# Shaping a minibinder against a hydrogenase maturation protease

The target is a hydrogenase maturation protease from Burkholderiales, or possibly one domain of it.

Target sequence: MIAPTLIIGYGNPSRGDDALGPMAVEAIGKLAASRPEWGEVEVVTDFQLQIEFVTDLAGRERIVFIDAAASGIGPFSFAPLLPKQDASFTTHALSPATLLAVYRDFHDEDAPPAFLLGIRGYDFDLGIPLSPQAESNLSAAIGMIEDWLSGSKGPASVENQKK

Starting design: MFTPLVRGALRLDRYFPAFRRDPALERAKEELRRRVEAARSREEFERAFEEFAEEARRVARSEEAREFALRLVIVLVRALEREEREQ

Backbone model:
Amino acid sequence: MIAPTLIIGYGNPSRGDDALGPMAVEAIGKLAASRPEWGEVEVVTDFQLQIEFVTDLAGRERIVFIDAAASGIGPFSFAPLLPKQDASFTTHALSPATLLAVYRDFHDEDAPPAFLLGIRGYDFDLGIPLSPQAESNLSAAIGMIEDWLSGSKGPASVENQKK
Amino acid sequence: MFTPLVRGALRLDRYFPAFRRDPALERAKEELRRRVEAARSREEFERAFEEFAEEARRVARSEEAREFALRLVIVLVRALEREEREQ
Repeated sequence: MIAPTLIIGYGNPSRGDDALGPMAVEAIGKLAASRPEWGEVEVVTDFQLQIEFVTDLAGRERIVFIDAAASGIGPFSFAPLLPKQDASFTTHALSPATLLAVYRDFHDEDAPPAFLLGIRGYDFDLGIPLSPQAESNLSAAIGMIEDWLSGSKGPASVENQKK
Repeated sequence: MFTPLVRGALRLDRYFPAFRRDPALERAKEELRRRVEAARSREEFERAFEEFAEEARRVARSEEAREFALRLVIVLVRALEREEREQ
């Protein structure tokens, strides 16, 4: 049985607020153990997205990519993600939108519904800890994901964005 | 053995110009393609993947091209495992 929810968080924990993705995924994975109403949740983390993650996307009802965002207004953004038609990229610069395009070529079908959770970070210097404001934003983002996984609509409803 | 995902993995080099511009890796990949098309057993697929990995380590012109080739082997192995579970 493939877990219907896949959550992939990535970032370099040694670079300050770039730890937001891995930390979010770790927290969500722990919470999922006590939340059967979410259904099965599989979590994946790495320093960056890897091409082989394309093999983890198939058969899901929903996919969430979690990364730190270096800019933006709110504590986080959460929105549907569409494949990006890039001609090429390096293995060190793979984006989630490009991974969805790779999936399309790999499977000859569109990837399952995918979303990007960008958690606002501020300081990405090597060797510093997560900033206090990034910690607050992480807590807010986890709360939103809990509501979303429990069946509540989040602020980034796809229906409200189709015009 | 029906292996559309293994064949799909062989298309992914189009996203990696450093790989596609490496003539020795292109030759290694063409040999891998031939062996995948002829393979009749898990063991034949695995041998083809392993020999491709060995050749890629030896001949790749750049770190980027070598890294993609080795990660492609990971995709190939996972695709084969998934296809076996679904049969």

Every structure here is modelled, and every verdict on binding is a prediction drawn from those models rather than a measurement.

The 87-residue binder engages mainly through helices 1 and 5. On helix 1, L5, L12 and Y15 cover target F89, V102, F106 and H107, while R11 and Y15 hydrogen-bond to target D105. The binder's F16, in the following loop, reaches target I51, F89 and T91. On helix 5, V75 meets target I51, E52 and F106, and R71 and R78 form salt bridges with target E52 and D56, respectively.

Each design is compared with the parent, the best design up to that point. All changes are in the binder.

## 1. E67Q

E67, on helix 5, grazes target T91. Its replacement is predicted to be neutral for binding, and the parent stays. Q67 makes no lasting contact, though binder L12 and F68 now reach target I51. The charge seems dispensable here.

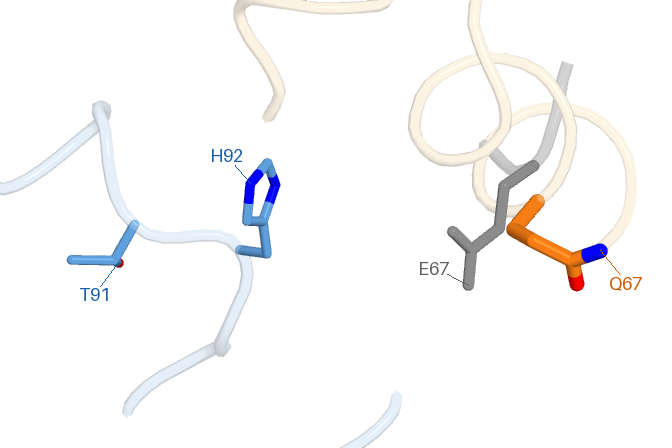
E67Q near target T91 and H92, with the old side chain gray, the new one orange and target residues blue. These views use one predicted model apiece and draw its polar contacts as dashes; a bond that most other predictions lack is treated as absent in the text.

## 2. L5E + P17R + A28R

L5 rests on target F106 and H107, P17 in helix 2 brushes target F89, and A28 in helix 3 lies off the interface. With these changes introduced, predicted affinity falls sharply. No reliable pose emerges. A carboxylate would be a poor substitute for leucine against an aromatic ring, but any of the three could be responsible.

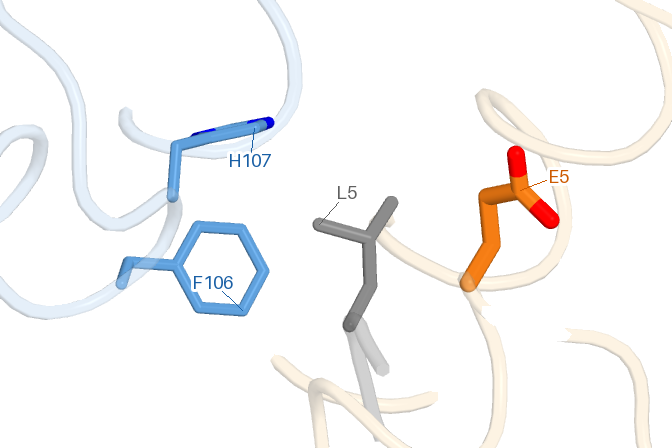
L5E beside target F106 and H107, overlaid on the parent's pose.

## 3. A9V + R71W + R82V

R71 hydrogen-bonds to target Q50 and pairs with E52. A9 in helix 1 and R82 in helix 5 skim target F106 and A58, respectively. Placed in the parent, the trio shifts modelled binding very unfavorably, leaving the pose uncertain. Tryptophan cannot keep the salt bridge, although its effect is not separated from those of the valines.

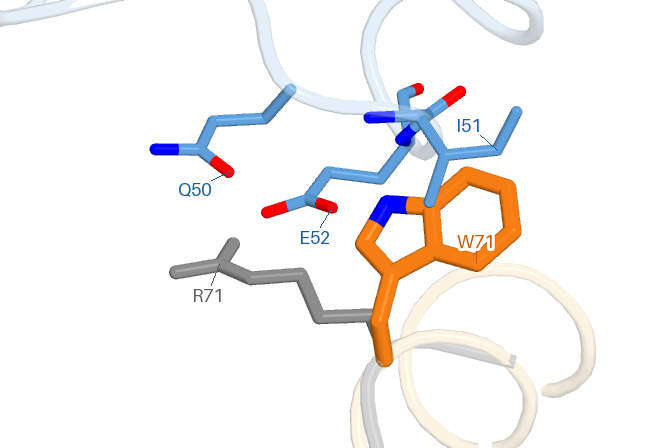
R71W with target Q50, I51 and E52, superimposed on the parent's pose.

## 4. R11A + E64M

R11 hydrogen-bonds to the backbone of target D105, and E64, on helix 5, leans on target T90. The computed verdict is destabilizing for binding. Neither new residue holds a contact, so losing either polar side chain, or both, may explain the decline.

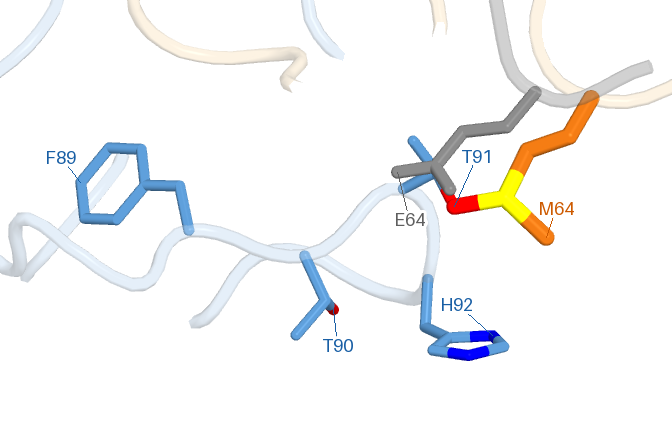
E64M beside the target stretch from F89 to H92.

## 5. F68Q

F68, on helix 5, only just reaches target T91. With glutamine there, expected affinity rises, and this design becomes the parent. Q68 itself has no stable partner. Elsewhere, binder R11 bonds to the backbone of target F106, L12 gains target D105 and Y15 gains target I51, while R71 loses its hydrogen bond to target Q50 and V75 leaves target F106. The benefit looks indirect, perhaps a resettling of helix 1.

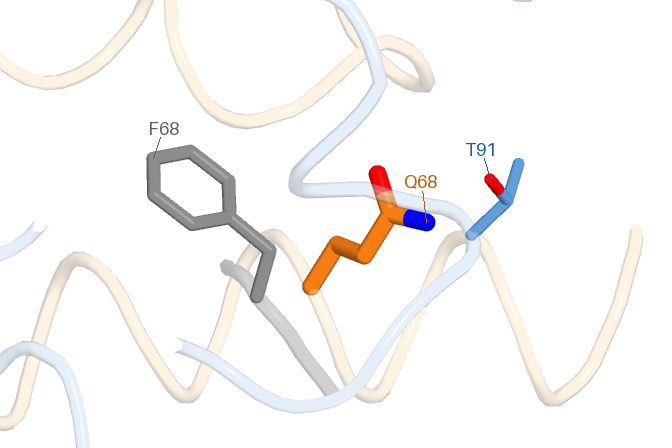
F68Q next to target T91.

## 6. A9K + L12Q + A79M

A9, L12 and helix 5's A79 all lie against target F106, and L12 also meets target V102 and D105. Together, the changes push predicted binding far in the unfavorable direction. The model finds no convincing pose. Added bulk and polarity probably disrupt the close nonpolar fit around the target's ring.

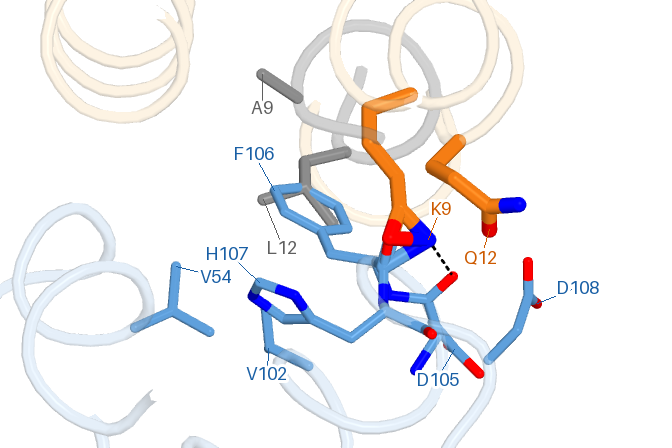
L12Q and A9K among target V54, V102 and D105 to D108.

## 7. R14D

R14, on helix 1, makes glancing contact with target D105. Aspartate here is predicted to be strongly destabilizing for binding. D14 merely brushes target Q85 and A87, and binder Y15 trades target I51 for Q85. Repulsion from target D105 and nearby D108 is a likely cause, since charge acts even where contact is slight.

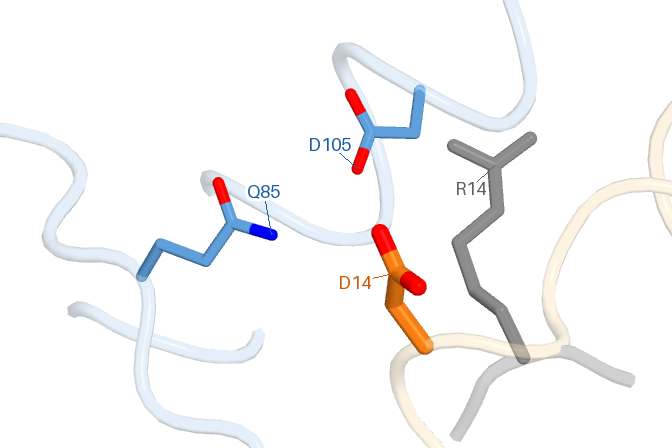
R14D with target Q85 and D105.

## 8. A9M + Y15I

A9 adjoins target F106. Y15 spans target I51, F89, V102 and D105, hydrogen-bonding to the last. With both replaced, modelled affinity drops steeply, and no dependable pose remains. Isoleucine may cover too little of the ring's footprint, methionine may crowd position 9, or both.

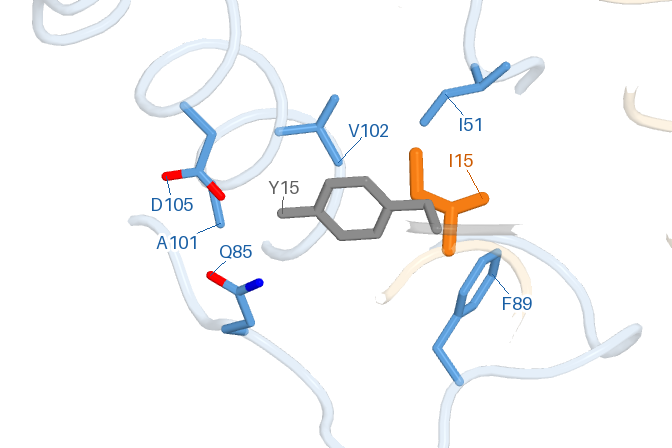
Y15I amid target I51, F89, A101, V102 and D105.

## 9. Y15H + R82K

Y15 makes the same broad contacts, and R82 hydrogen-bonds to the backbone of target T55. In the parent, this pair shifts computed binding unfavorably. H15 keeps target V102 and the bond to D105 but loses I51 and F89. K82 touches target T55 and pairs with D56. The new salt bridge apparently cannot make up for the lost nonpolar coverage.

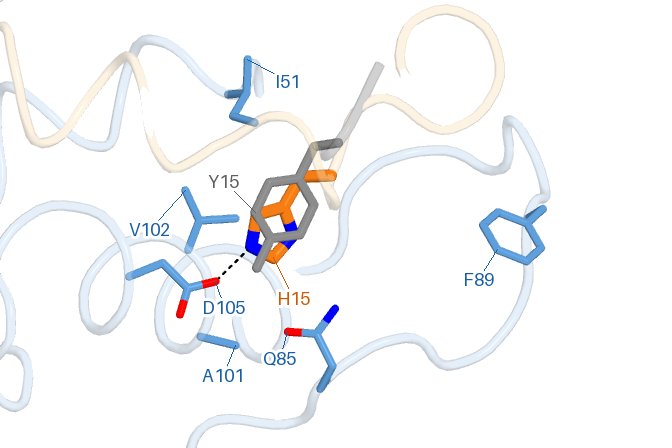
Y15H facing target I51, F89, V102 and D105.

## 10. Y15F + E64D + R82S

Y15 and R82 hydrogen-bond to target D105 and T55, respectively, while E64 has no regular partner in this parent. The predicted verdict is stabilizing for binding, and all three changes carry forward. F15 contacts target F89, T98, A101, V102 and D105, whereas D64 and S82 only skim target H92 and T55. Binder E67 gains target H92 and V75 regains target F106, though R11 loses a salt bridge to target D108. The ring at 15 plausibly matters more than its hydroxyl, but no change can be credited alone.

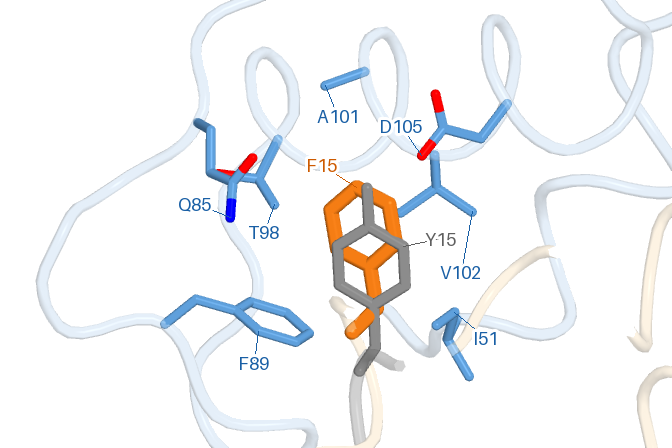
Y15F with target F89, T98, A101, V102 and D105.

## 11. F16H

The loop residue F16 sits against target I51 and T91. With histidine introduced, expected affinity falls heavily. The pose becomes unreliable. In this parent, a smaller, more polar ring may leave target I51 poorly covered.

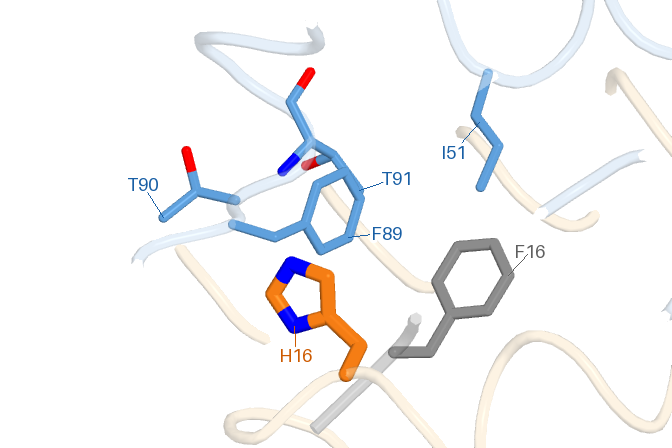
F16H near target I51, F89, T90 and T91, laid over the parent's pose.

## 12. Q68F

Q68 lies at the edge of target T91. Restoring phenylalanine shifts modelled binding unfavorably. F68 only grazes target I51. Binder L5, R11 and R14 gain target H107, D108 and D105, respectively, but the R11 bond to target F106 disappears, as do the contacts of L12 with target D105 and F15 with target T98. As in design 5, position 68 seems to act indirectly while F16 is present.

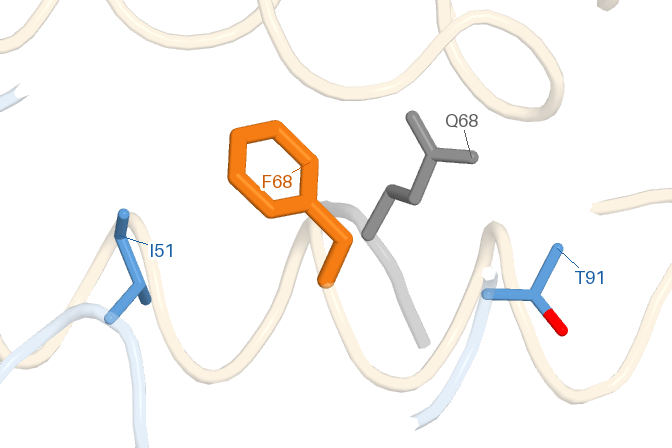
Q68F beside target I51 and T91.

## 13. A9V

A9 presses against target F106. Valine is predicted to be severely destabilizing for binding, and no credible pose is found. There is probably no room for a branched side chain, which could by itself account for design 3.

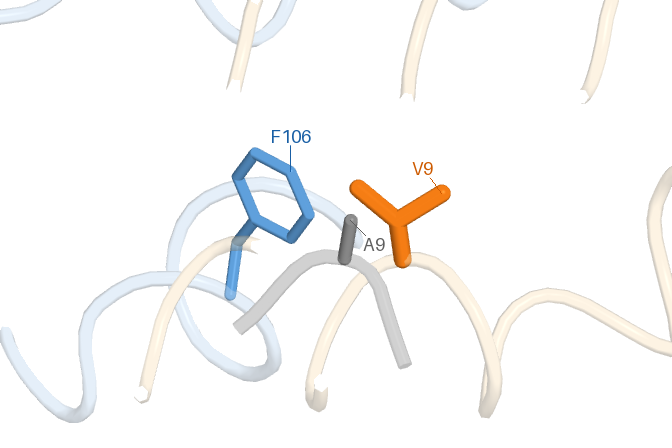
A9V against target F106.

## 14. F16H + Q68F

F16 contacts target I51 and T91, and Q68 lightly touches the latter. With both changes introduced, predicted affinity rises, making this the new parent. H16 meets target F89 and T90, F68 also settles on target F89, and binder F15 forms a backbone-to-backbone hydrogen bond with that residue. Helix 1 otherwise shifts much as in design 12.

Each change is unfavorable alone, so the two positions appear coupled. Perhaps histidine leaves room for F68, whose ring restores nonpolar surface and helps hold the target loop.

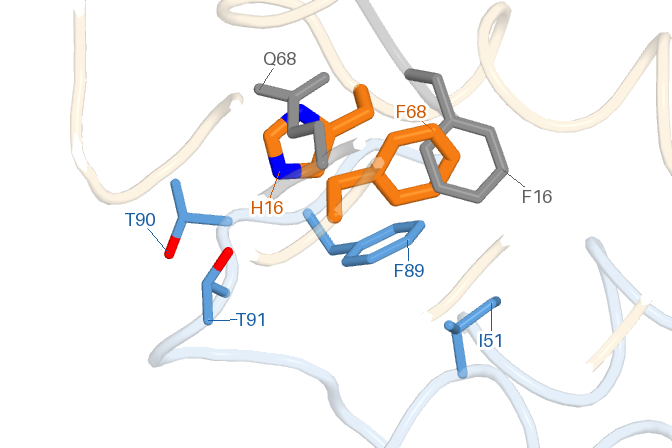
F16H and Q68F with target I51, F89, T90 and T91.

## 15. A9G + F15I + V75L

A9 touches target F106, and V75 meets target I51, E52 and F106. F15 contacts target A87, F89, A101, V102 and D105. Placed in the parent, these changes shift computed binding very unfavorably, with no trustworthy pose. Glycine may loosen the helix, isoleucine removes the ring and leucine adds bulk, but their effects cannot be separated.

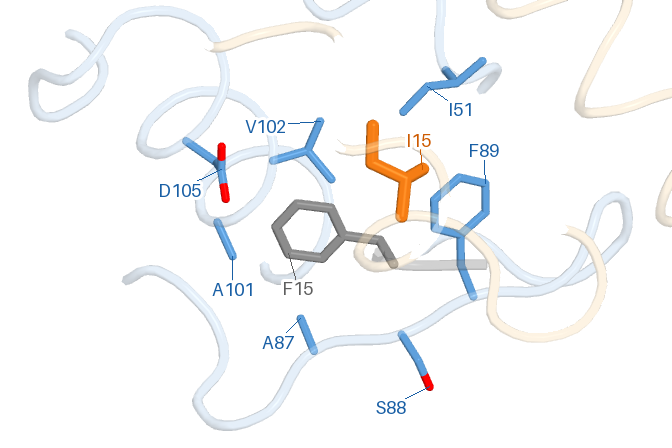
F15I near target A87, F89, A101, V102 and D105, set onto the parent's pose.

## 16. A9V + V75H

Both old residues flank target F106, and V75 also touches target I51 and E52. The expected effect is strongly destabilizing for binding, and the pose is again unresolved. Since A9V alone does this in an earlier parent, little can be concluded about H75.

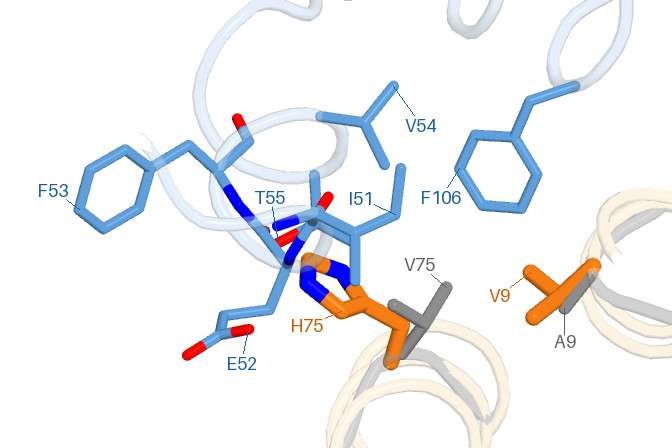
V75H and A9V with target I51, E52, T55 and F106, overlaid on the parent's pose.

## What the target asks of a binder

Design 14 is the best overall, with a confidently modelled interface and far better predicted binding than the start. It carries Y15F + F16H + E64D + R82S, with position 68 back to phenylalanine.

Final design: MFTPLVRGALRLDRFHPAFRRDPALERAKEELRRRVEAARSREEFERAFEEFAEEARRVARSEDAREFALRLVIVLVRALESEEREQ

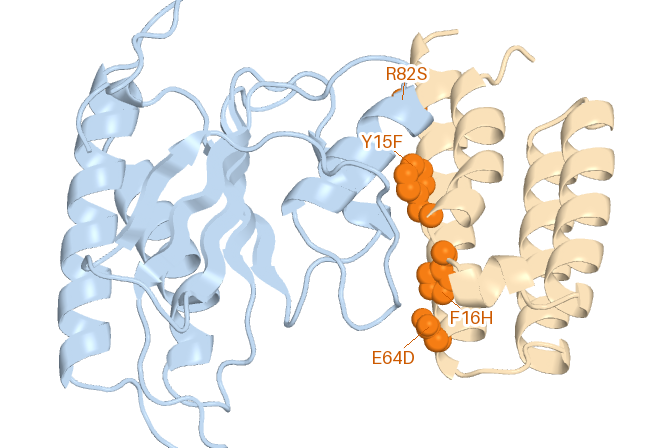
The final complex, with the target pale blue, the binder pale orange and side chains differing from the start as orange spheres.

The predictions favor a snug nonpolar center. Binder L5, A9, L12 and V75 surround target F106, with the clearest evidence for keeping alanine at 9. Position 15 appears to need a large aromatic ring over target F89, A101 and V102. Binder H16 and F68 are favored as a pair against target F89, while D64 hydrogen-bonds to target T91 in the same loop.

Around this center, the models favor positive charge facing the target's acids: binder R11 and R14 near target D105 and D108, R71 at target E52, and R78 at target D56. Of these arginines, only R14 is tested alone.

The predictions argue against extra bulk at 9, an acid at 14, and changing 16 or 68 without regard to the other. More tentatively, they discourage polar residues around target F106 and smaller side chains at 15.